The target is a bacterial cytoplasmic protein, or possibly one domain of it.

Target sequence: MVIGVLELDIRLFSPNSLKDKRSIIKRLISRVRNTFNVSVSEIGYQDLWQRALVGVALITTERSFAQRVLSKIMRFVEKERDISLIDSKMEVL

Starting nanobody binder, numbered sequentially along the chain: QLQLVESGGGLVQAGGSMRLSCAASRNIINGLYGWHRQAPGKQRELVAKIHRTTPVEADSVKGRFTISRDNTKNTVYLQMNSLKVEDTAVYYCAALTKKEDKFYWGQGTQVTVSS

A model of the two together, with the target as the first chain:
Amino acid sequence: MVIGVLELDIRLFSPNSLKDKRSIIKRLISRVRNTFNVSVSEIGYQDLWQRALVGVALITTERSFAQRVLSKIMRFVEKERDISLIDSKMEVL
Amino acid sequence: QLQLVESGGGLVQAGGSMRLSCAASRNIINGLYGWHRQAPGKQRELVAKIHRTTPVEADSVKGRFTISRDNTKNTVYLQMNSLKVEDTAVYYCAALTKKEDKFYWGQGTQVTVSS
Repeated sequence: MVIGVLELDIRLFSPNSLKDKRSIIKRLISRVRNTFNVSVSEIGYQDLWQRALVGVALITTERSFAQRVLSKIMRFVEKERDISLIDSKMEVL
Repeated sequence: QLQLVESGGGLVQAGGSMRLSCAASRNIINGLYGWHRQAPGKQRELVAKIHRTTPVEADSVKGRFTISRDNTKNTVYLQMNSLKVEDTAVYYCAALTKKEDKFYWGQGTQVTVSS
């Protein structure tokens, strides 16, 4: 059993409120979940309106498959307009 | 401290082109740069951003505006083509490093598109 983990450190330029930030992050999470077969949640900085930590997890049988999927998710998030990926941490267990 | 200075704004006729520049006071190799605009009576909106070499433009300007950077000059550019009257706004440069929790903002430059 192989577990892939990805942590995404995200910045938002100018949400006008914490409500706006949460709406943007919920939409990102929904798009990641719908595009990839992964578990995804906001896991940090929930009370900051310009920052979010988003966690991704998947279970598979091959390390190379986990690395490919997590890399695709990073590229997907890098192209999002409403958020900016400033740092990431990938781990395969 | 990071300081950002915008330049290149002014008056332009619809259909014209204009290039904005944002000079940063120090090198931000892995930093995030963005251009925002605020039209009268509207909220400030993202126009384009770039992190490392990956540019992203907002849907409202995609195909007309291009963000780029020159790391040797610590400068970020916004090339604006096929300008429309609705592009009239104050344009702000913003930047962030990995260590920062908040953005640095320039003072803004006015862009006015006349019909």

Every structure and binding outcome here was predicted by computer, and none was measured.

The first round changed the binder's G to S at position 34 and D to Y at position 101. Basically, the pair pushed predicted binding sharply downward. G34 in CDR1 had grazed target F13, while D101 in CDR3 had formed a salt bridge with target R51, which tyrosine cannot do. The variant could not be placed reliably on the target, leaving the cause uncertain.

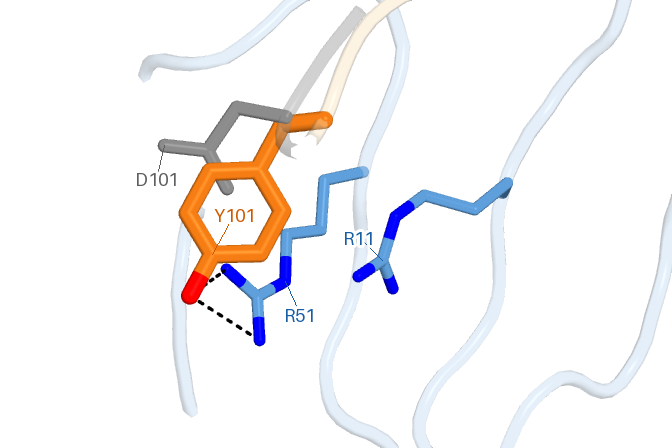
D to Y at position 101, with the old side chain in gray, the new one in orange, and target R11 and R51 in blue. These views use one predicted model apiece and draw its polar contacts as dashes; a bond that most other predictions lack is treated as absent in the text.

The verdict on L to F at position 96 with E to D at position 100 was greatly improved predicted binding. In CDR3, L96 had rested against target R11, and the larger F96 reached target I86 too. Position 100 lost its backbone hydrogen bond to target R11, but binder D101 gained a salt bridge to that arginine. Either substitution could have helped, and both were carried forward.

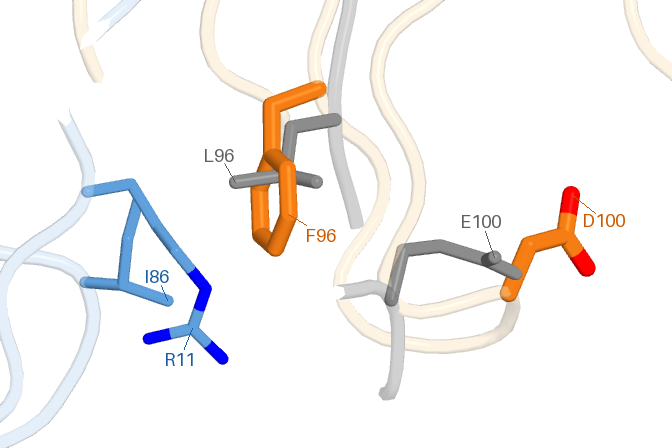
L to F at position 96 and E to D at position 100, with target R11 and I86.

Introducing F to E at position 96 and F to N at position 103 gave a steep decline in modelled binding. The F96 ring had covered target R11 and I86, and F103 had lain against target R11, L12, F13 and Q50. No dependable complex emerged, suggesting that these polar side chains could not replace that packing.

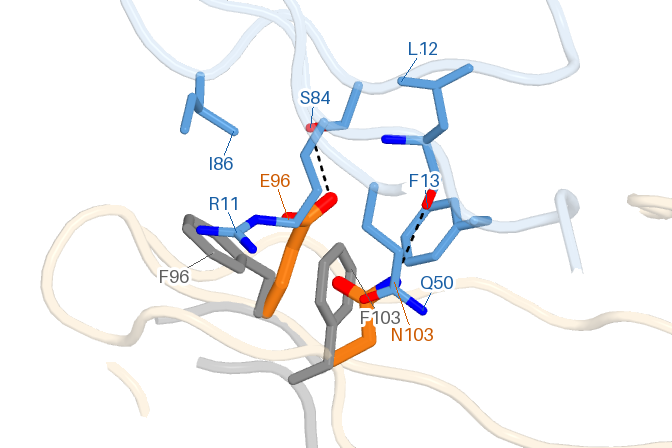
F to N at position 103 and F to E at position 96, with target R11, L12, F13, Q50, S84 and I86.

The next change was I to G at position 29, and the effect was a tighter predicted hold. Neither version of this CDR1 residue made lasting contact with the target. Binder K49 gained packing against target F13, though the contacts did not reveal why. The glycine was kept.

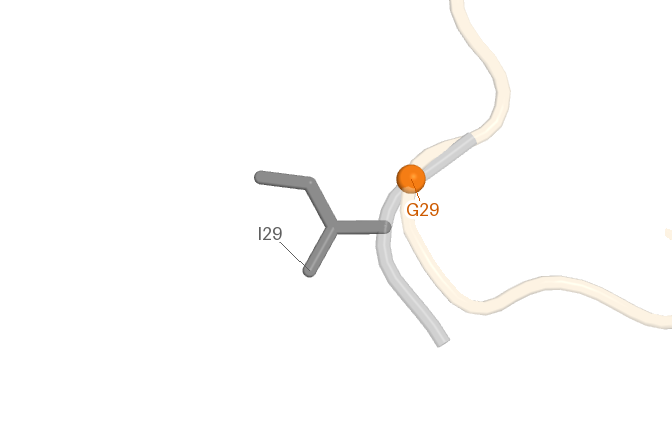
I to G at position 29, with no target residue near enough to draw.

When the binder took on P to I at position 55 and E to Y at position 57, the result was an improvement in computed binding. Neither CDR2 position had touched the target consistently, and afterward Y57 only brushed target R81. That explained little, but both substitutions stayed.

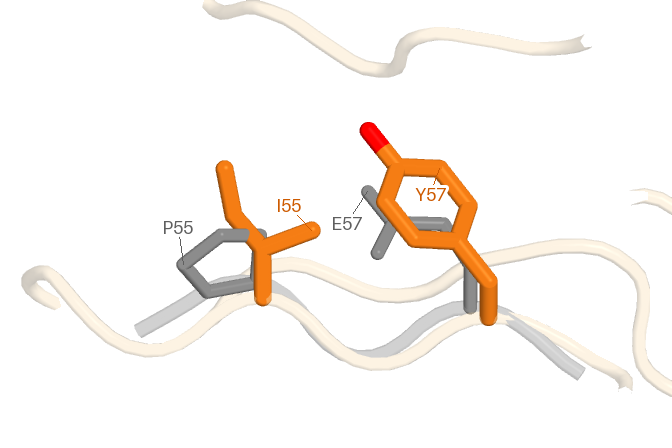
E to Y at position 57 and P to I at position 55, with no target residue in drawing range.

With K to F at position 98, predicted affinity sank far below that of the best design so far. K98 in CDR3 had leaned on target I86 and D87 and formed a salt bridge with the latter. Phenylalanine kept only the I86 contact, and binder L32 and K49 lost contacts too, so the ring may have unsettled the wider interface.

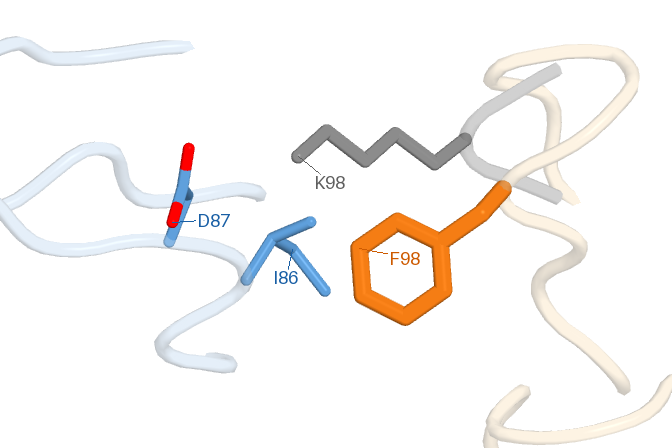
K to F at position 98, with target I86 and D87.

Together, H to Y at position 51 and F to L at position 96 pushed expected binding a long way down. In CDR2, H51 had hydrogen-bonded to the backbone of target L85, whereas Y51 bonded to that of target I86. The smaller L96 still met target R11 but no longer reached I86, a plausible cost that this round did not isolate.

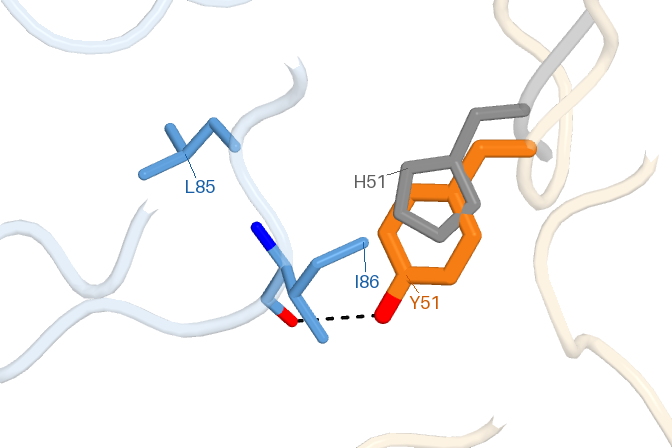
H to Y at position 51, with target L85 and I86.

For L to W at position 32 with T to H at position 54, the verdict was much reduced predicted binding. L32 in CDR1 had nestled against target F13 and S84, and T54 in CDR2 against the target's helical E78 and K79. Both replacements were bulkier and may have crowded the interface, but the modelled complex was too uncertain to tell.

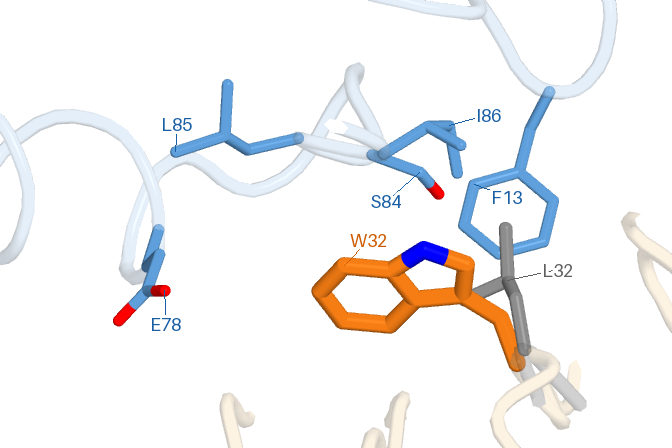
L to W at position 32, with target F13, E78, S84, L85 and I86.

Putting in T to S at position 97 and F to P at position 103 brought a large decline in computed binding. Position 97 had no stable contact before or after. Proline merely skimmed target F13, where phenylalanine had spanned target R11, L12, F13 and Q50, making the missing ring the likelier cause.

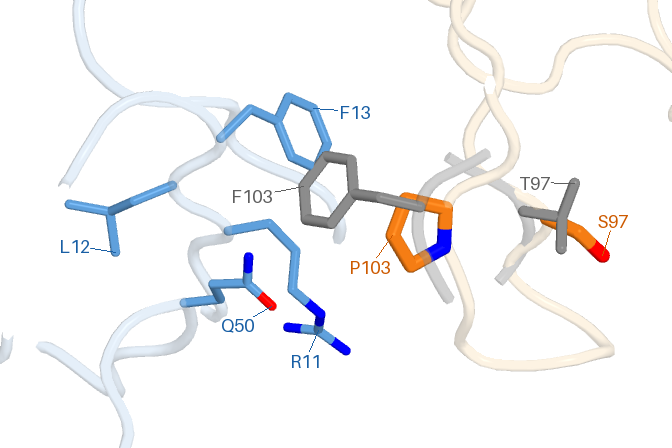
F to P at position 103 and T to S at position 97, with target R11, L12, F13 and Q50.

The next round paired H to L at position 51 with T to S at position 97, and the modelled hold became tighter. L51 gave up histidine's hydrogen bond to the backbone of target L85 and only grazed that strand. However, neighboring binder R52 picked up a bond to the same backbone, and binder L32 gained packing against target I86. Those gains may have outweighed the loss. Both substitutions were carried forward.

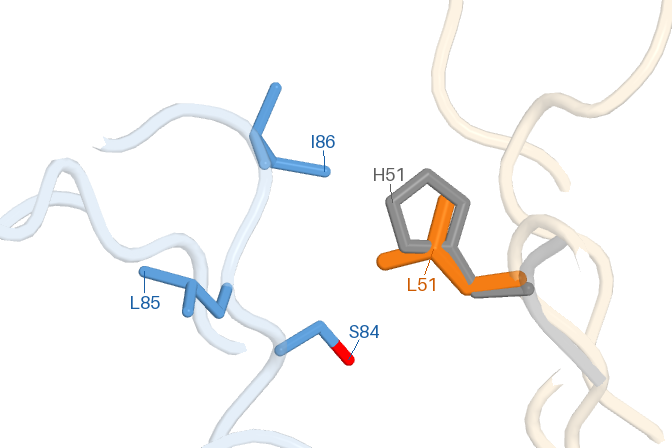
H to L at position 51, with target S84, L85 and I86.

Giving the binder L to A at position 32 and F to E at position 96 resulted in a heavy loss of predicted binding. L32 had touched target F13, S84 and I86, and F96 had met target R11 and I86. No trustworthy arrangement was found, perhaps because both substitutions stripped away nonpolar surface.

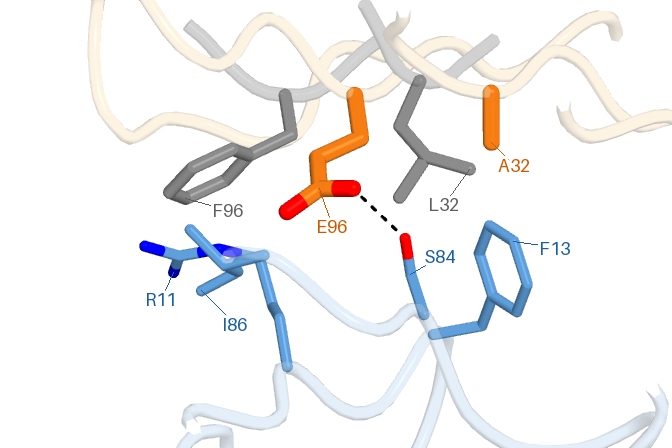
F to E at position 96 and L to A at position 32, with target R11, F13, S84 and I86.

With A to Q at position 58, predicted affinity stayed about level with the best design so far. A58 in CDR2 had only brushed target R81, and glutamine found no lasting partner, so little seemed at stake. Alanine was retained.

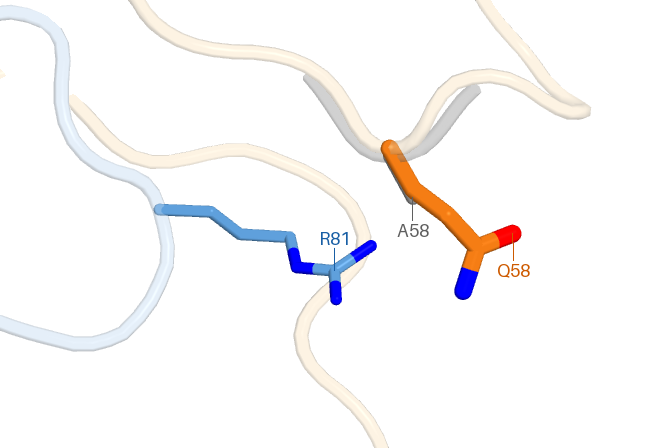
A to Q at position 58, with target R81.

Basically, L to Y at position 32 plus K to N at position 98 drove computed binding far downward. The pair put a larger ring where leucine had fitted against target F13, S84 and I86, and removed the charge that paired with target D87. Without a reliable complex, neither could be singled out.

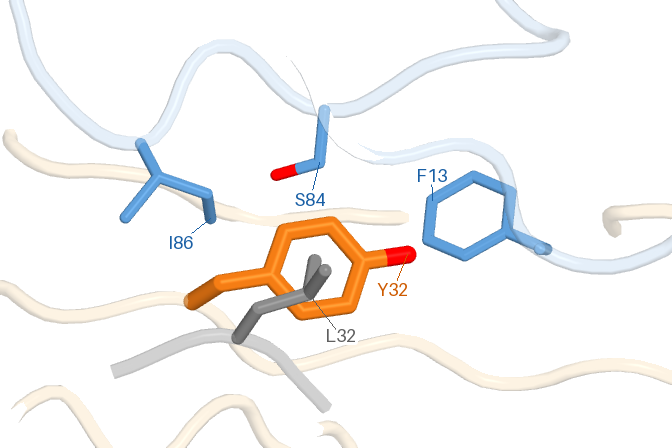
L to Y at position 32, with target F13, S84 and I86.

The verdict on L to Y at position 32 with F to M at position 103 was greatly reduced modelled binding. Y32 kept target F13 and S84 but missed I86, while M103 retained only target F13 from phenylalanine's broad patch. Binder K49 also lost contacts with target F13 and R81, so the damage appeared widespread.

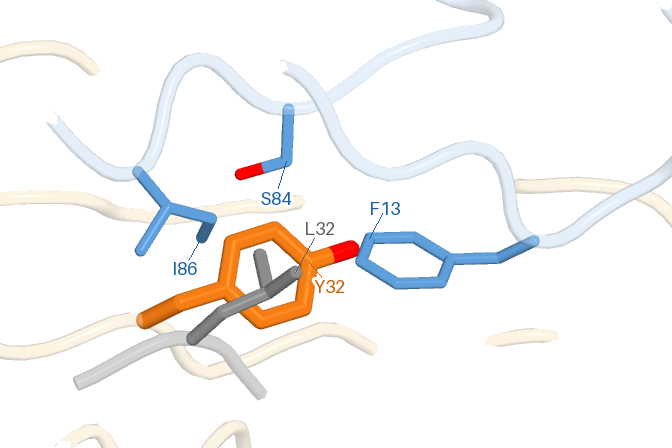
L to Y at position 32, shown beside target F13, S84 and I86.

Introducing K to E at position 98 gave no real shift in predicted binding. The salt bridge to target D87 disappeared, while E98 and binder L51 settled against target I86. Since even a reversed charge was tolerated, the lost bridge alone probably did not explain the earlier result with phenylalanine. Lysine stayed.

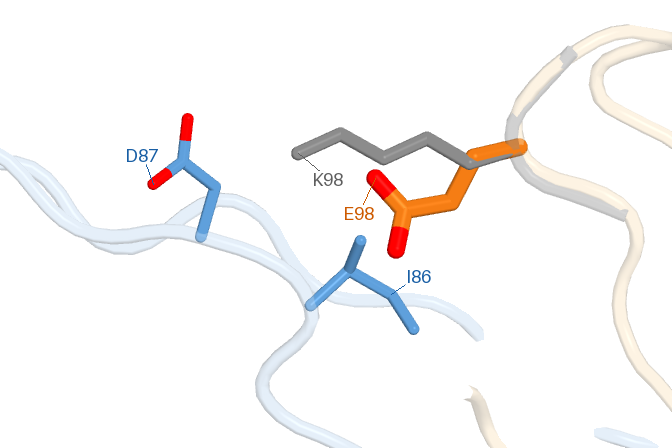
K to E at position 98, with target I86 and D87.

Next came K to T at position 49 and F to H at position 96, and the expected hold was far looser. K49 in CDR2 had lain against target F13 and R81, hydrogen-bonding to target S84 and the backbone of target E80, R81 and I83. Threonine was probably too short for that network, though the more polar H96 may also have hurt. The binder's placement was left unresolved.

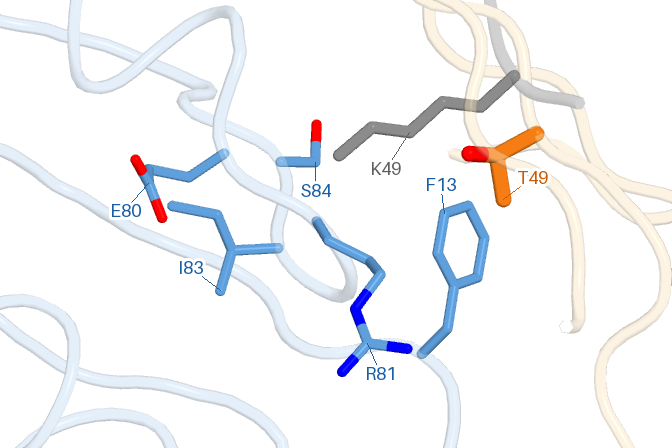
K to T at position 49, with target F13, E80, R81, I83 and S84.

When the binder took on D to N at position 101 and F to E at position 103, the result was a major loss of computed binding. The pair removed both the charge that bridged target R11 and R51 and the ring that covered target R11, L12, F13 and Q50. No convincing complex remained to show which mattered more.

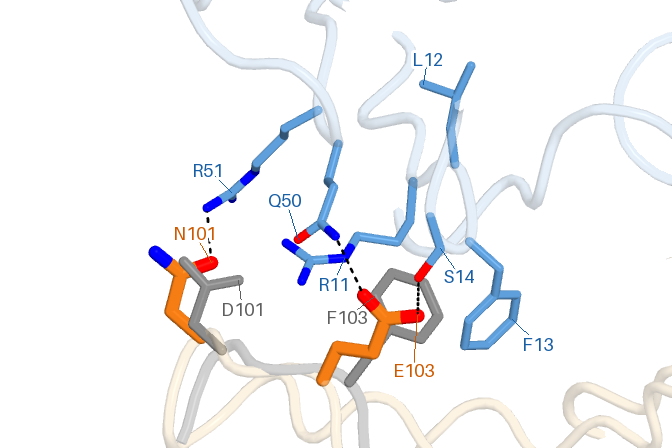
F to E at position 103 and D to N at position 101, with target R11, L12, F13, S14, Q50 and R51.

With L to I at position 32 and F to M at position 96, predicted affinity fell far below the best design so far. I32 still met target F13 and S84, and M96 still met target R11, but both lost target I86. Binder D101 also lost its bridge to target R11. Both replacements were hydrophobic, which suggested that shape mattered too.

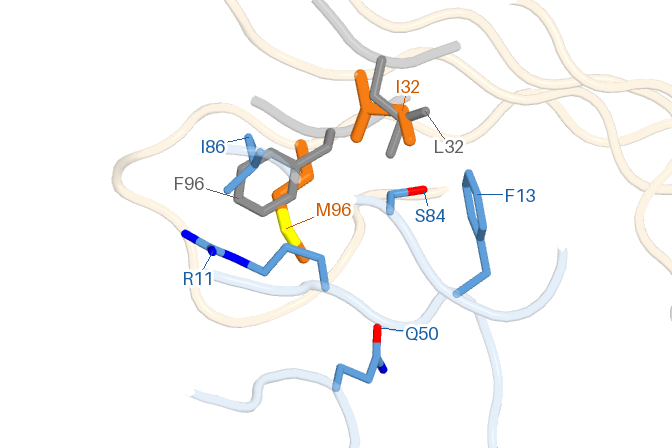
L to I at position 32 and F to M at position 96, with target R11, F13, Q50, S84 and I86.

Combining T to V at position 54 with K to R at position 98 moved predicted binding essentially nowhere. Valine sat against target E78 as the similarly sized threonine had, and arginine preserved the salt bridge to target D87. Neither substitution was adopted.

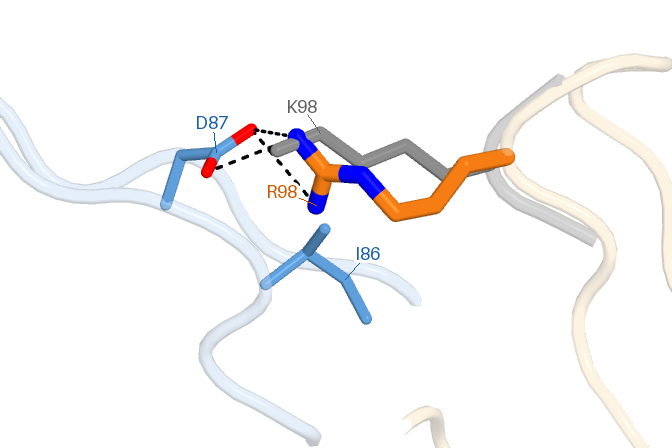
K to R at position 98, with target I86 and D87.

The best design overall was predicted to bind far better than the start. It carried I to G at position 29, H to L at position 51, P to I at position 55, E to Y at position 57, L to F at position 96, T to S at position 97 and E to D at position 100.

Final sequence: QLQLVESGGGLVQAGGSMRLSCAASRNIGNGLYGWHRQAPGKQRELVAKILRTTIVYADSVKGRFTISRDNTKNTVYLQMNSLKVEDTAVYYCAAFSKKDDKFYWGQGTQVTVSS

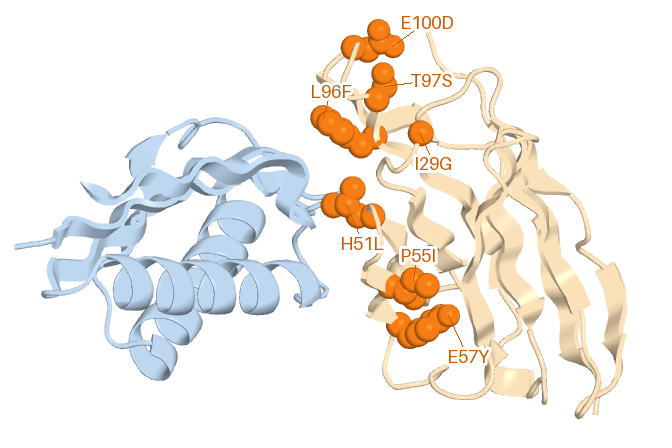
The final complex, with the target in pale blue, the binder in pale orange, and side chains that differ from the start as orange spheres.

The predictions favored a binder that fitted nonpolar side chains around target F13, I86 and the long stem of R11. That meant leucine at binder position 32 and phenylalanine at 96 and 103, with framework H36, L46 and W105 helping to surround target F13. They also favored keeping the binder's polar anchors: a long lysine at 49 reaching the target's loop backbone, R52 bonding to the target strand at L85 and I86, and an acidic D101 pairing with target R11 and R51. These preferences were inferred from contacts and paired substitutions, so individual contributions remained uncertain.

Binder positions 54 and 58 allowed some variation, and 98 accepted long side chains of either charge. The predictions argued against phenylalanine at 98, and against combinations that reshaped L32, shortened K49, neutralized D101 or gave up the phenylalanine at 96 or 103.